# Shaping a nanobody interface on inositol 2-dehydrogenase

The target was inositol 2-dehydrogenase/D-chiro-inositol 3-dehydrogenase from Novipirellula artificiosorum, possibly only one domain of it. The site combined a strand with a neighbouring helix and loop, and the binder was a nanobody, numbered here sequentially along its chain. All structures and shifts in binding were computed, with none measured.

Target sequence: MGDQANAPANDKITLATIGNGKMMGGSHLPHFVNMPEIQVVAVCDVDTNRRDEAKRIVDQAYGNGDCETYVDYHDILARDDIDAVAIGTPGHWHV

Starting nanobody: QVQLVESGGGLVQPGGSLRLSCAASGIDIRDSWYGWYRQAPGKQRELVARSTDDGSAVYADSVKGRFTISRDNDKSTVYLQMNSLKPEDTAVYYCNILYRVGYTSIRRSSWGQGTQVTVSS

A model of the two together, with the target as the first chain:
Amino acid sequence: MGDQANAPANDKITLATIGNGKMMGGSHLPHFVNMPEIQVVAVCDVDTNRRDEAKRIVDQAYGNGDCETYVDYHDILARDDIDAVAIGTPGHWHV
Amino acid sequence: QVQLVESGGGLVQPGGSLRLSCAASGIDIRDSWYGWYRQAPGKQRELVARSTDDGSAVYADSVKGRFTISRDNDKSTVYLQMNSLKPEDTAVYYCNILYRVGYTSIRRSSWGQGTQVTVSS
């Protein structure tokens, strides 16, 4: 296809998730990894089980092991190569 | 398009003060999360201060009580007041703003080019 030779169109939005509760892990994260304009590169959670499952979802969808995990979300926010974050904390911080 | 321009850095003696400014264009900073990070040569970029939309602030332990993050919505500007500066505060300081995109939980991250702060030895 001629469109895969379009270098400016390969500027996917790099995304990290912060907080991987049941909405993020069960609905949002699987949705993000299927969006062609998004590359999920990192996941953050203080809970080891949620963090490991989030990494598994991303890596399995992409067929690799490249997703980085974080415990402290300040470390994820310090990366200058992340274009966007999706925040899964409850309460006043969602849409 | 979103642009962030930091200013107010410079050379200062230990114990001195500086006020950094981050002028934002193309976004409404009232609905944004904003913060200051810094990077010293050979080190990773680290959090200095961050504010959320509920008005609370988080500070790195090394700057608590010395630095204050604030904003002026009318001027579309975020500030970092730095008092009692130490040589360890020497770094390039970067403004970061997370602004809302659409109706989702997604926020875009924008960075300025940085401003150098040097606390003289």

Initially, the binder's CDR3 loop ran alongside the target strand, with Ser105, Arg107 and Ser109 making backbone hydrogen bonds to target Ile87, Val85 and Asp83, respectively. Binder Trp33 rested on Ile87, and Leu98 on Leu77 and Val85. In the framework, Tyr37 and Leu47 met the target helix, while Arg45 formed a salt bridge with target Asp80.

## Round 1

W33F, D53Q, Y103N and S109G together were expected to reduce affinity sharply. The variant could not be placed reliably, so the start remained the running best. Binder positions 53 and 103 had lacked steady contacts, making a smaller ring over target Ile87, or a flexible glycine opposite Asp83, the likelier causes.

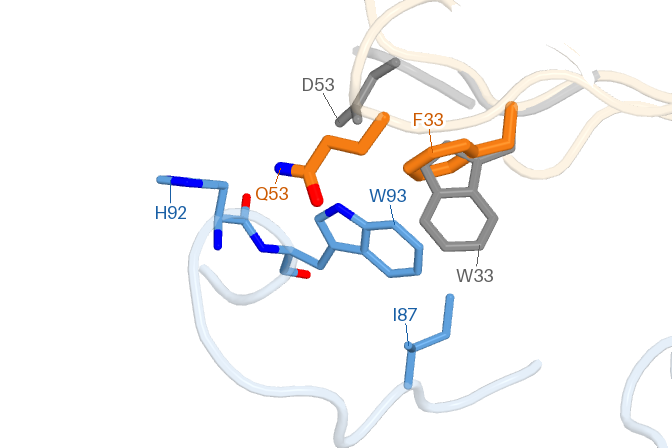
D53Q and W33F overlaid on the earlier pose near target Ile87, His92 and Trp93, with old side chains gray, new ones orange and target residues blue. Throughout, dashed lines are the polar contacts of just the one model drawn; the text counts only contacts that most of the models share.

## Round 2

With R50L and I106V, the modelled interaction got stronger, giving a new running best. In CDR2, leucine kept arginine's contact with target Leu77, plausibly suiting that nonpolar neighbour better. Binder Val106 touched Ala86 as well as Phe32, and Trp33 gained Leu77. Neither change could be credited alone.

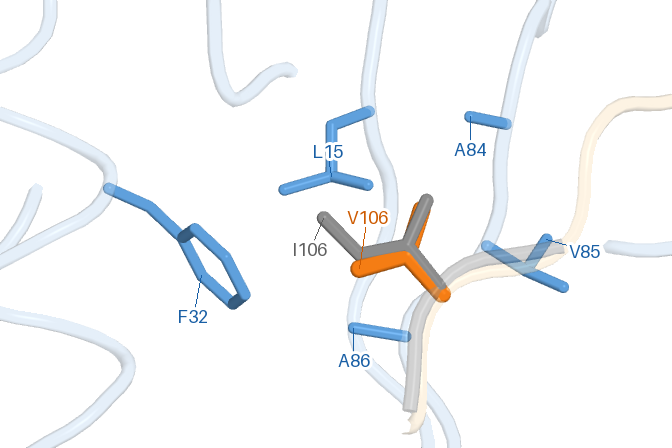
I106V beside target Phe32, Val85 and Ala86.

## Round 3

L50R, S105D, V106I and R107Y weakened the modelled interaction and were discarded. Backbone pairing survived and binder Tyr107 reached target Ile87, but Trp33 lost Leu77. Undoing the previous round's changes, or placing aspartate's charge beside the nonpolar strand, may have been responsible.

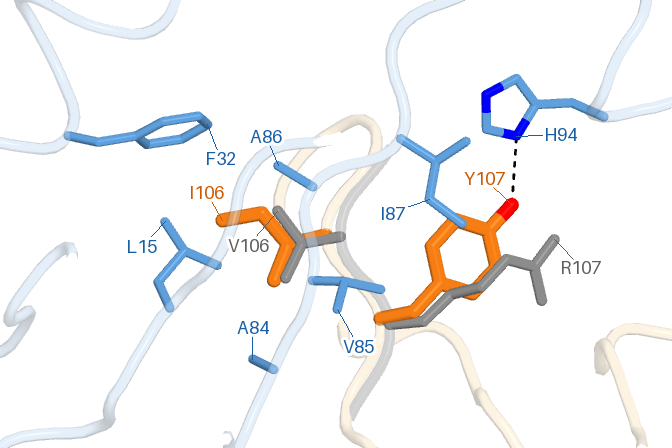
V106I and R107Y near target Phe32, Val85, Ala86 and Ile87.

## Round 4

V58N and R107Y were expected to enhance affinity, and both were carried forward. Binder Tyr107 preserved the backbone bond to target Val85 and added contact with Ile87, a natural partner for an aromatic ring. Asn58 only brushed Tyr73 and His74, so the tyrosine seemed the likelier contributor, although it was not isolated.

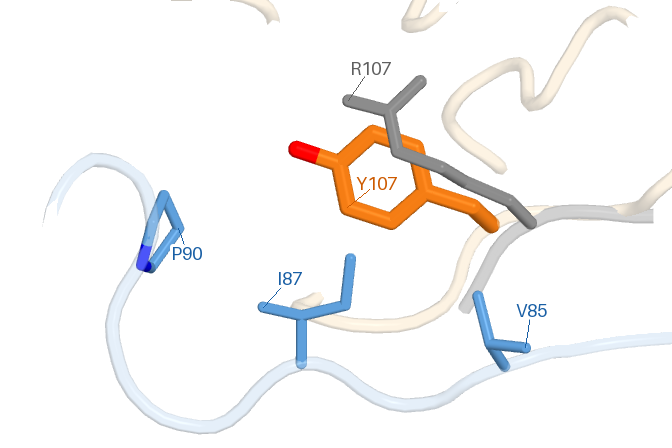
R107Y beside target Val85, Ile87 and Pro90.

## Round 5

D53S, Y107Q, R108Y and S109E were expected to reduce affinity greatly and were rejected. No dependable binding arrangement emerged. Glutamine removed the ring against target Ile87, and glutamate opposite Asp83 may have introduced charge repulsion.

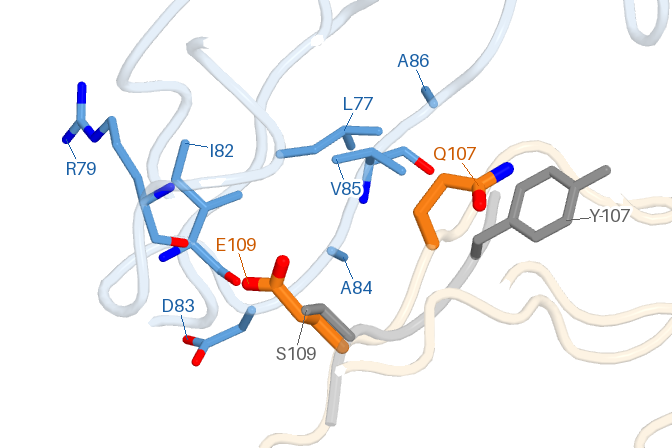
Y107Q and S109E overlaid on the earlier pose near target Asp83 and Val85.

## Round 6

After L98F and S105Y, the modelled interaction got weaker, and neither was kept. Binder Phe98 retained target Leu77 and Val85, while Tyr105 kept its backbone bond and reached His28 and Phe32. However, binder Val106 lost Phe32 and Ala86, suggesting that the new tyrosine had displaced its neighbour.

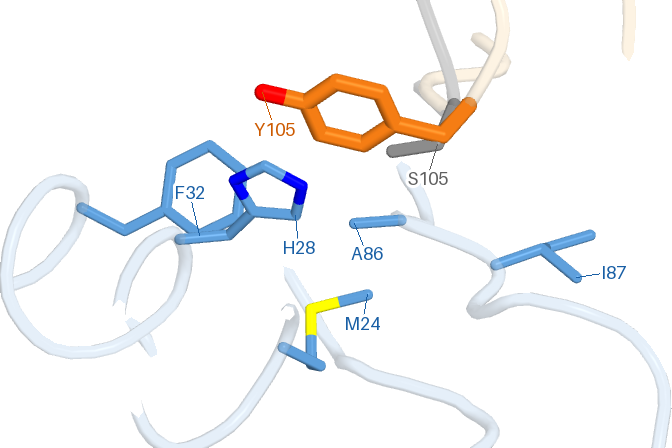
S105Y near target His28, Phe32 and Ile87.

## Round 7

W33Y, L50R, V106I and R108L made the modelled interaction much weaker and were dropped. In the running best, binder Trp33 had spanned target Tyr73, Leu77, Ile87 and Trp93, whereas the smaller tyrosine held none steadily. Leu98 also lost Val85. New contacts from binder Leu108 to Ala84 and Asn58 to His74 apparently could not compensate.

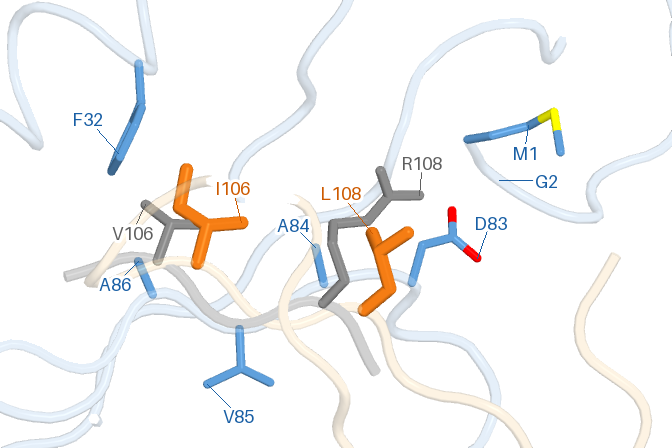
V106I and R108L near target Phe32, Asp83, Ala84 and Ala86.

## Round 8

The combination of D53E, D54T, R108N and S109D was expected to reduce affinity severely and was set aside. The nanobody bound in a different orientation, with Glu53 against target Thr89 and Pro90. Binder Asp109 abandoned Asp83 to touch Tyr73 and hydrogen-bond with His74, perhaps because the original pairing would have brought like charges together.

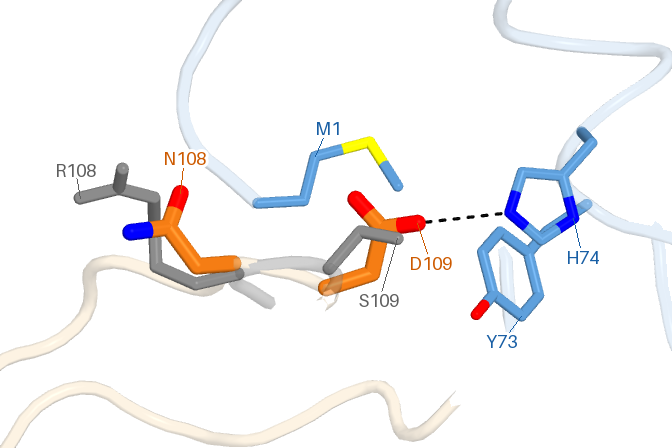
S109D and R108N near target Tyr73 and His74, with the old binder overlaid on the new pose.

## Round 9

W33R and Y107L gave a weaker modelled interaction, leaving the running best unchanged. Binder Arg33 retained only target Trp93 among tryptophan's partners. Leu107 kept its backbone bond but traded Ile87 for Val85 and Trp93. Binder Leu50 also lost Leu77, and Leu98 lost Val85, as though removing the rings had loosened the hydrophobic cluster.

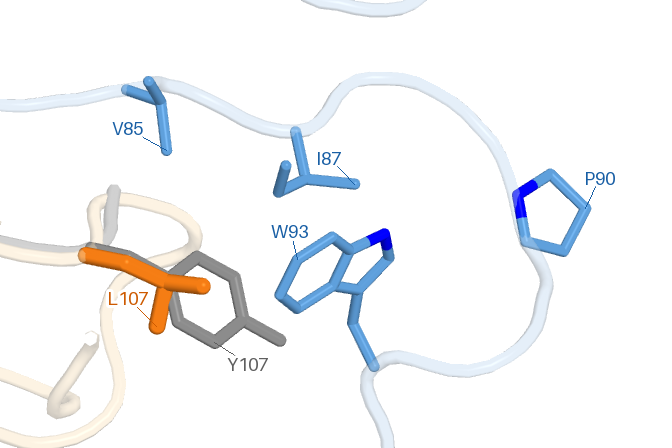
Y107L beside target Val85, Ile87 and Trp93.

## Round 10

Y99Q, Y103S, S105N and R108I were expected to enhance affinity and formed the new running best. Binder Asn105 kept the backbone pairing with target Ile87 and added a side-chain hydrogen bond to that residue's backbone. This offered a plausible explanation, since positions 99 and 103 still lacked steady contacts and Ile108 merely grazed the target. The gain came despite Leu50 losing Leu77 and Val106 losing Ala86.

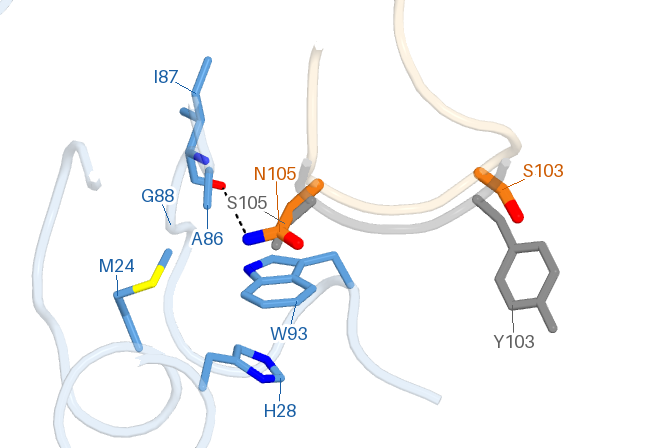
S105N and Y103S near target Ala86, Ile87 and Gly88.

## Round 11

With N58F, L98I, N105R and Y107F, the modelled interaction got far weaker, and the variant was rejected. The nanobody shifted, leaving its Phe58 and Ile98 without steady partners. Arg105 lost asparagine's hydrogen bonds to target Ile87, and Phe107, though still bonded to Val85, no longer covered Ile87. That end of the strand pairing appeared to have opened.

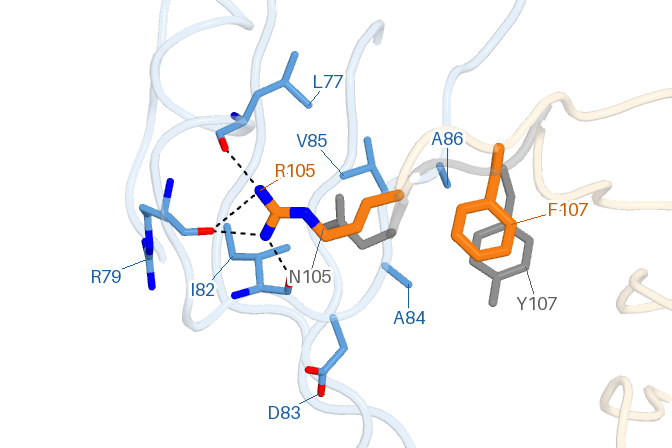
N105R and Y107F near target Asp83, Val85 and Ala86, with the old binder overlaid on the new pose.

## Round 12

A large reduction in affinity was expected from N105R, V106P, I108V and S109G, and none was retained. The complex could not be modelled with confidence. Proline fits poorly within a strand and glycine adds flexibility, so CDR3 may have lost the shape needed to pair with the target.

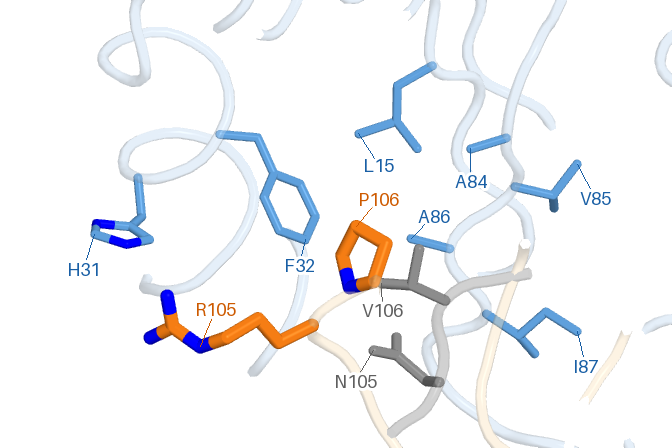
V106P and N105R near target Phe32, Ala86 and Ile87.

## Round 13

L50R and N58I were expected to reduce affinity and were not adopted. Binder Leu50 had come to rest on target Tyr73; arginine contacted Leu77 instead, and Trp33 lost Leu77. Ile58 remained peripheral, and Asn105 gained contact with Ile87. Echoing round 3, this suggested that arginine competed with the tryptophan.

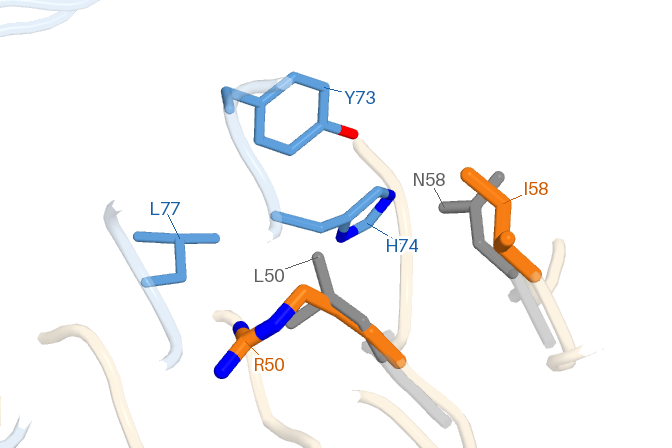
L50R and N58I beside target Tyr73, His74 and Leu77.

## Round 14

L50Q and L98T weakened the modelled interaction substantially and were discarded. Binder Gln50 exchanged contact with target Tyr73 for a hydrogen bond to His74, which Asn58 also bonded. Thr98 lost Leu77 and Val85, and Trp33 lost Ile87. Polar bonds, and new contacts from binder Tyr107 and Ile108, seemed poor substitutes for this central packing.

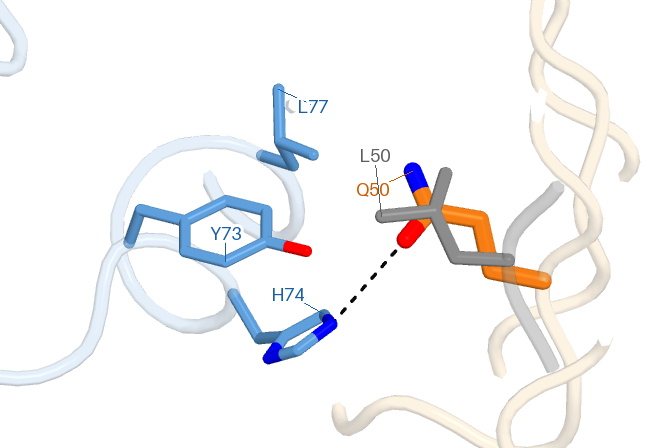
L50Q beside target Tyr73, His74 and Leu77.

## Round 15

Q99G, N105T, Y107L and S109T produced a much weaker modelled interaction, so the running best stood. Backbone pairing persisted, and binder Thr109 added bonds to the backbone of target Ile82 and Asp83. Yet Thr105 lacked asparagine's extra bond, Arg45 no longer lay against Asp80, and Leu98 lost Leu77 and Val85. Strand pairing alone was apparently insufficient.

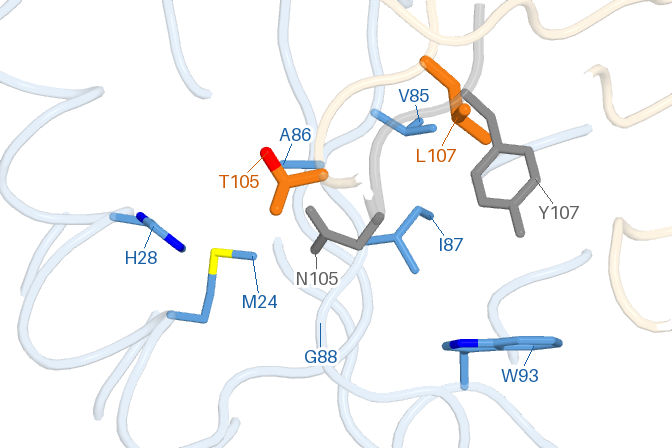
Y107L and N105T near target Val85, Ala86 and Ile87.

## Round 16

N105Q and S109H were expected to reduce affinity markedly and were rejected. Binder Gln105 reproduced asparagine's bonds to target Ile87. His109 kept the Asp83 pairing, touched Leu77 and Asp83, and bonded to the backbone of Leu77 and Ile82, while Tyr37 gained a bond to the His74 backbone. These contacts did not explain the loss.

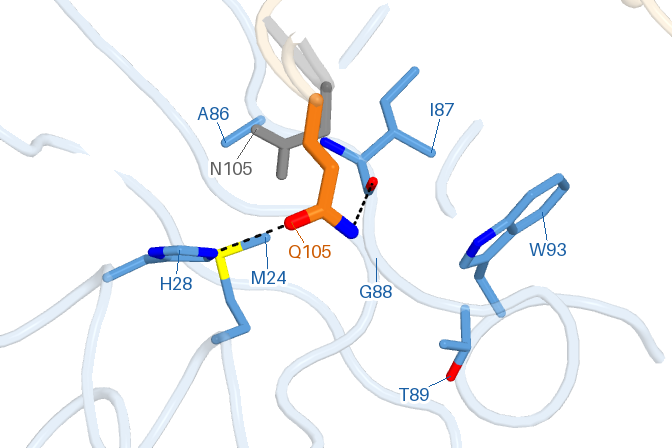
N105Q near target Ala86, Ile87 and Gly88.

## What the target wanted from a binder

The best design overall came from round 10, with a modelled interaction far stronger than at the start and a confidently predicted interface. It carried R50L, V58N, Y99Q, Y103S, S105N, I106V, R107Y and R108I.

Final nanobody: QVQLVESGGGLVQPGGSLRLSCAASGIDIRDSWYGWYRQAPGKQRELVALSTDDGSANYADSVKGRFTISRDNDKSTVYLQMNSLKPEDTAVYYCNILQRVGSTNVYISSWGQGTQVTVSS

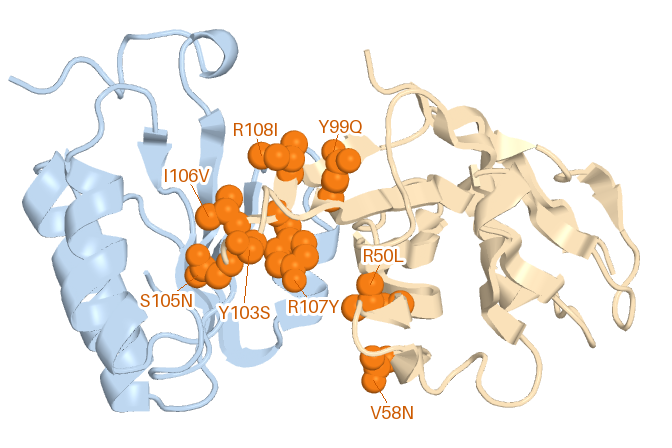
The final complex, with the target pale blue, the binder pale orange and side chains differing from the start as orange spheres.

The predictions favored a CDR3 paired with the target backbone at Asp83, Val85 and Ile87. Along it, they preferred asparagine at binder position 105 for an extra hydrogen bond, valine at 106 against target Phe32, tyrosine at 107 over Ile87, and a small serine at 109. They also favored hydrophobic cover for target Tyr73, Leu77, Val85 and Ile87 from binder Trp33, Leu50 and Leu98. Binder Tyr37, Arg45, Leu47 and Trp111 contacted the helix and Asp80 but were never varied.

Because changes always came in groups, these preferences remained inferences. Every variant replacing binder Trp33, Leu98 or Ser109 fared worse. The predictions also argued against arginine or glutamine at 50, proline within the paired strand, acidic side chains opposite target Asp83, and new peripheral contacts gained at the expense of the hydrophobic centre.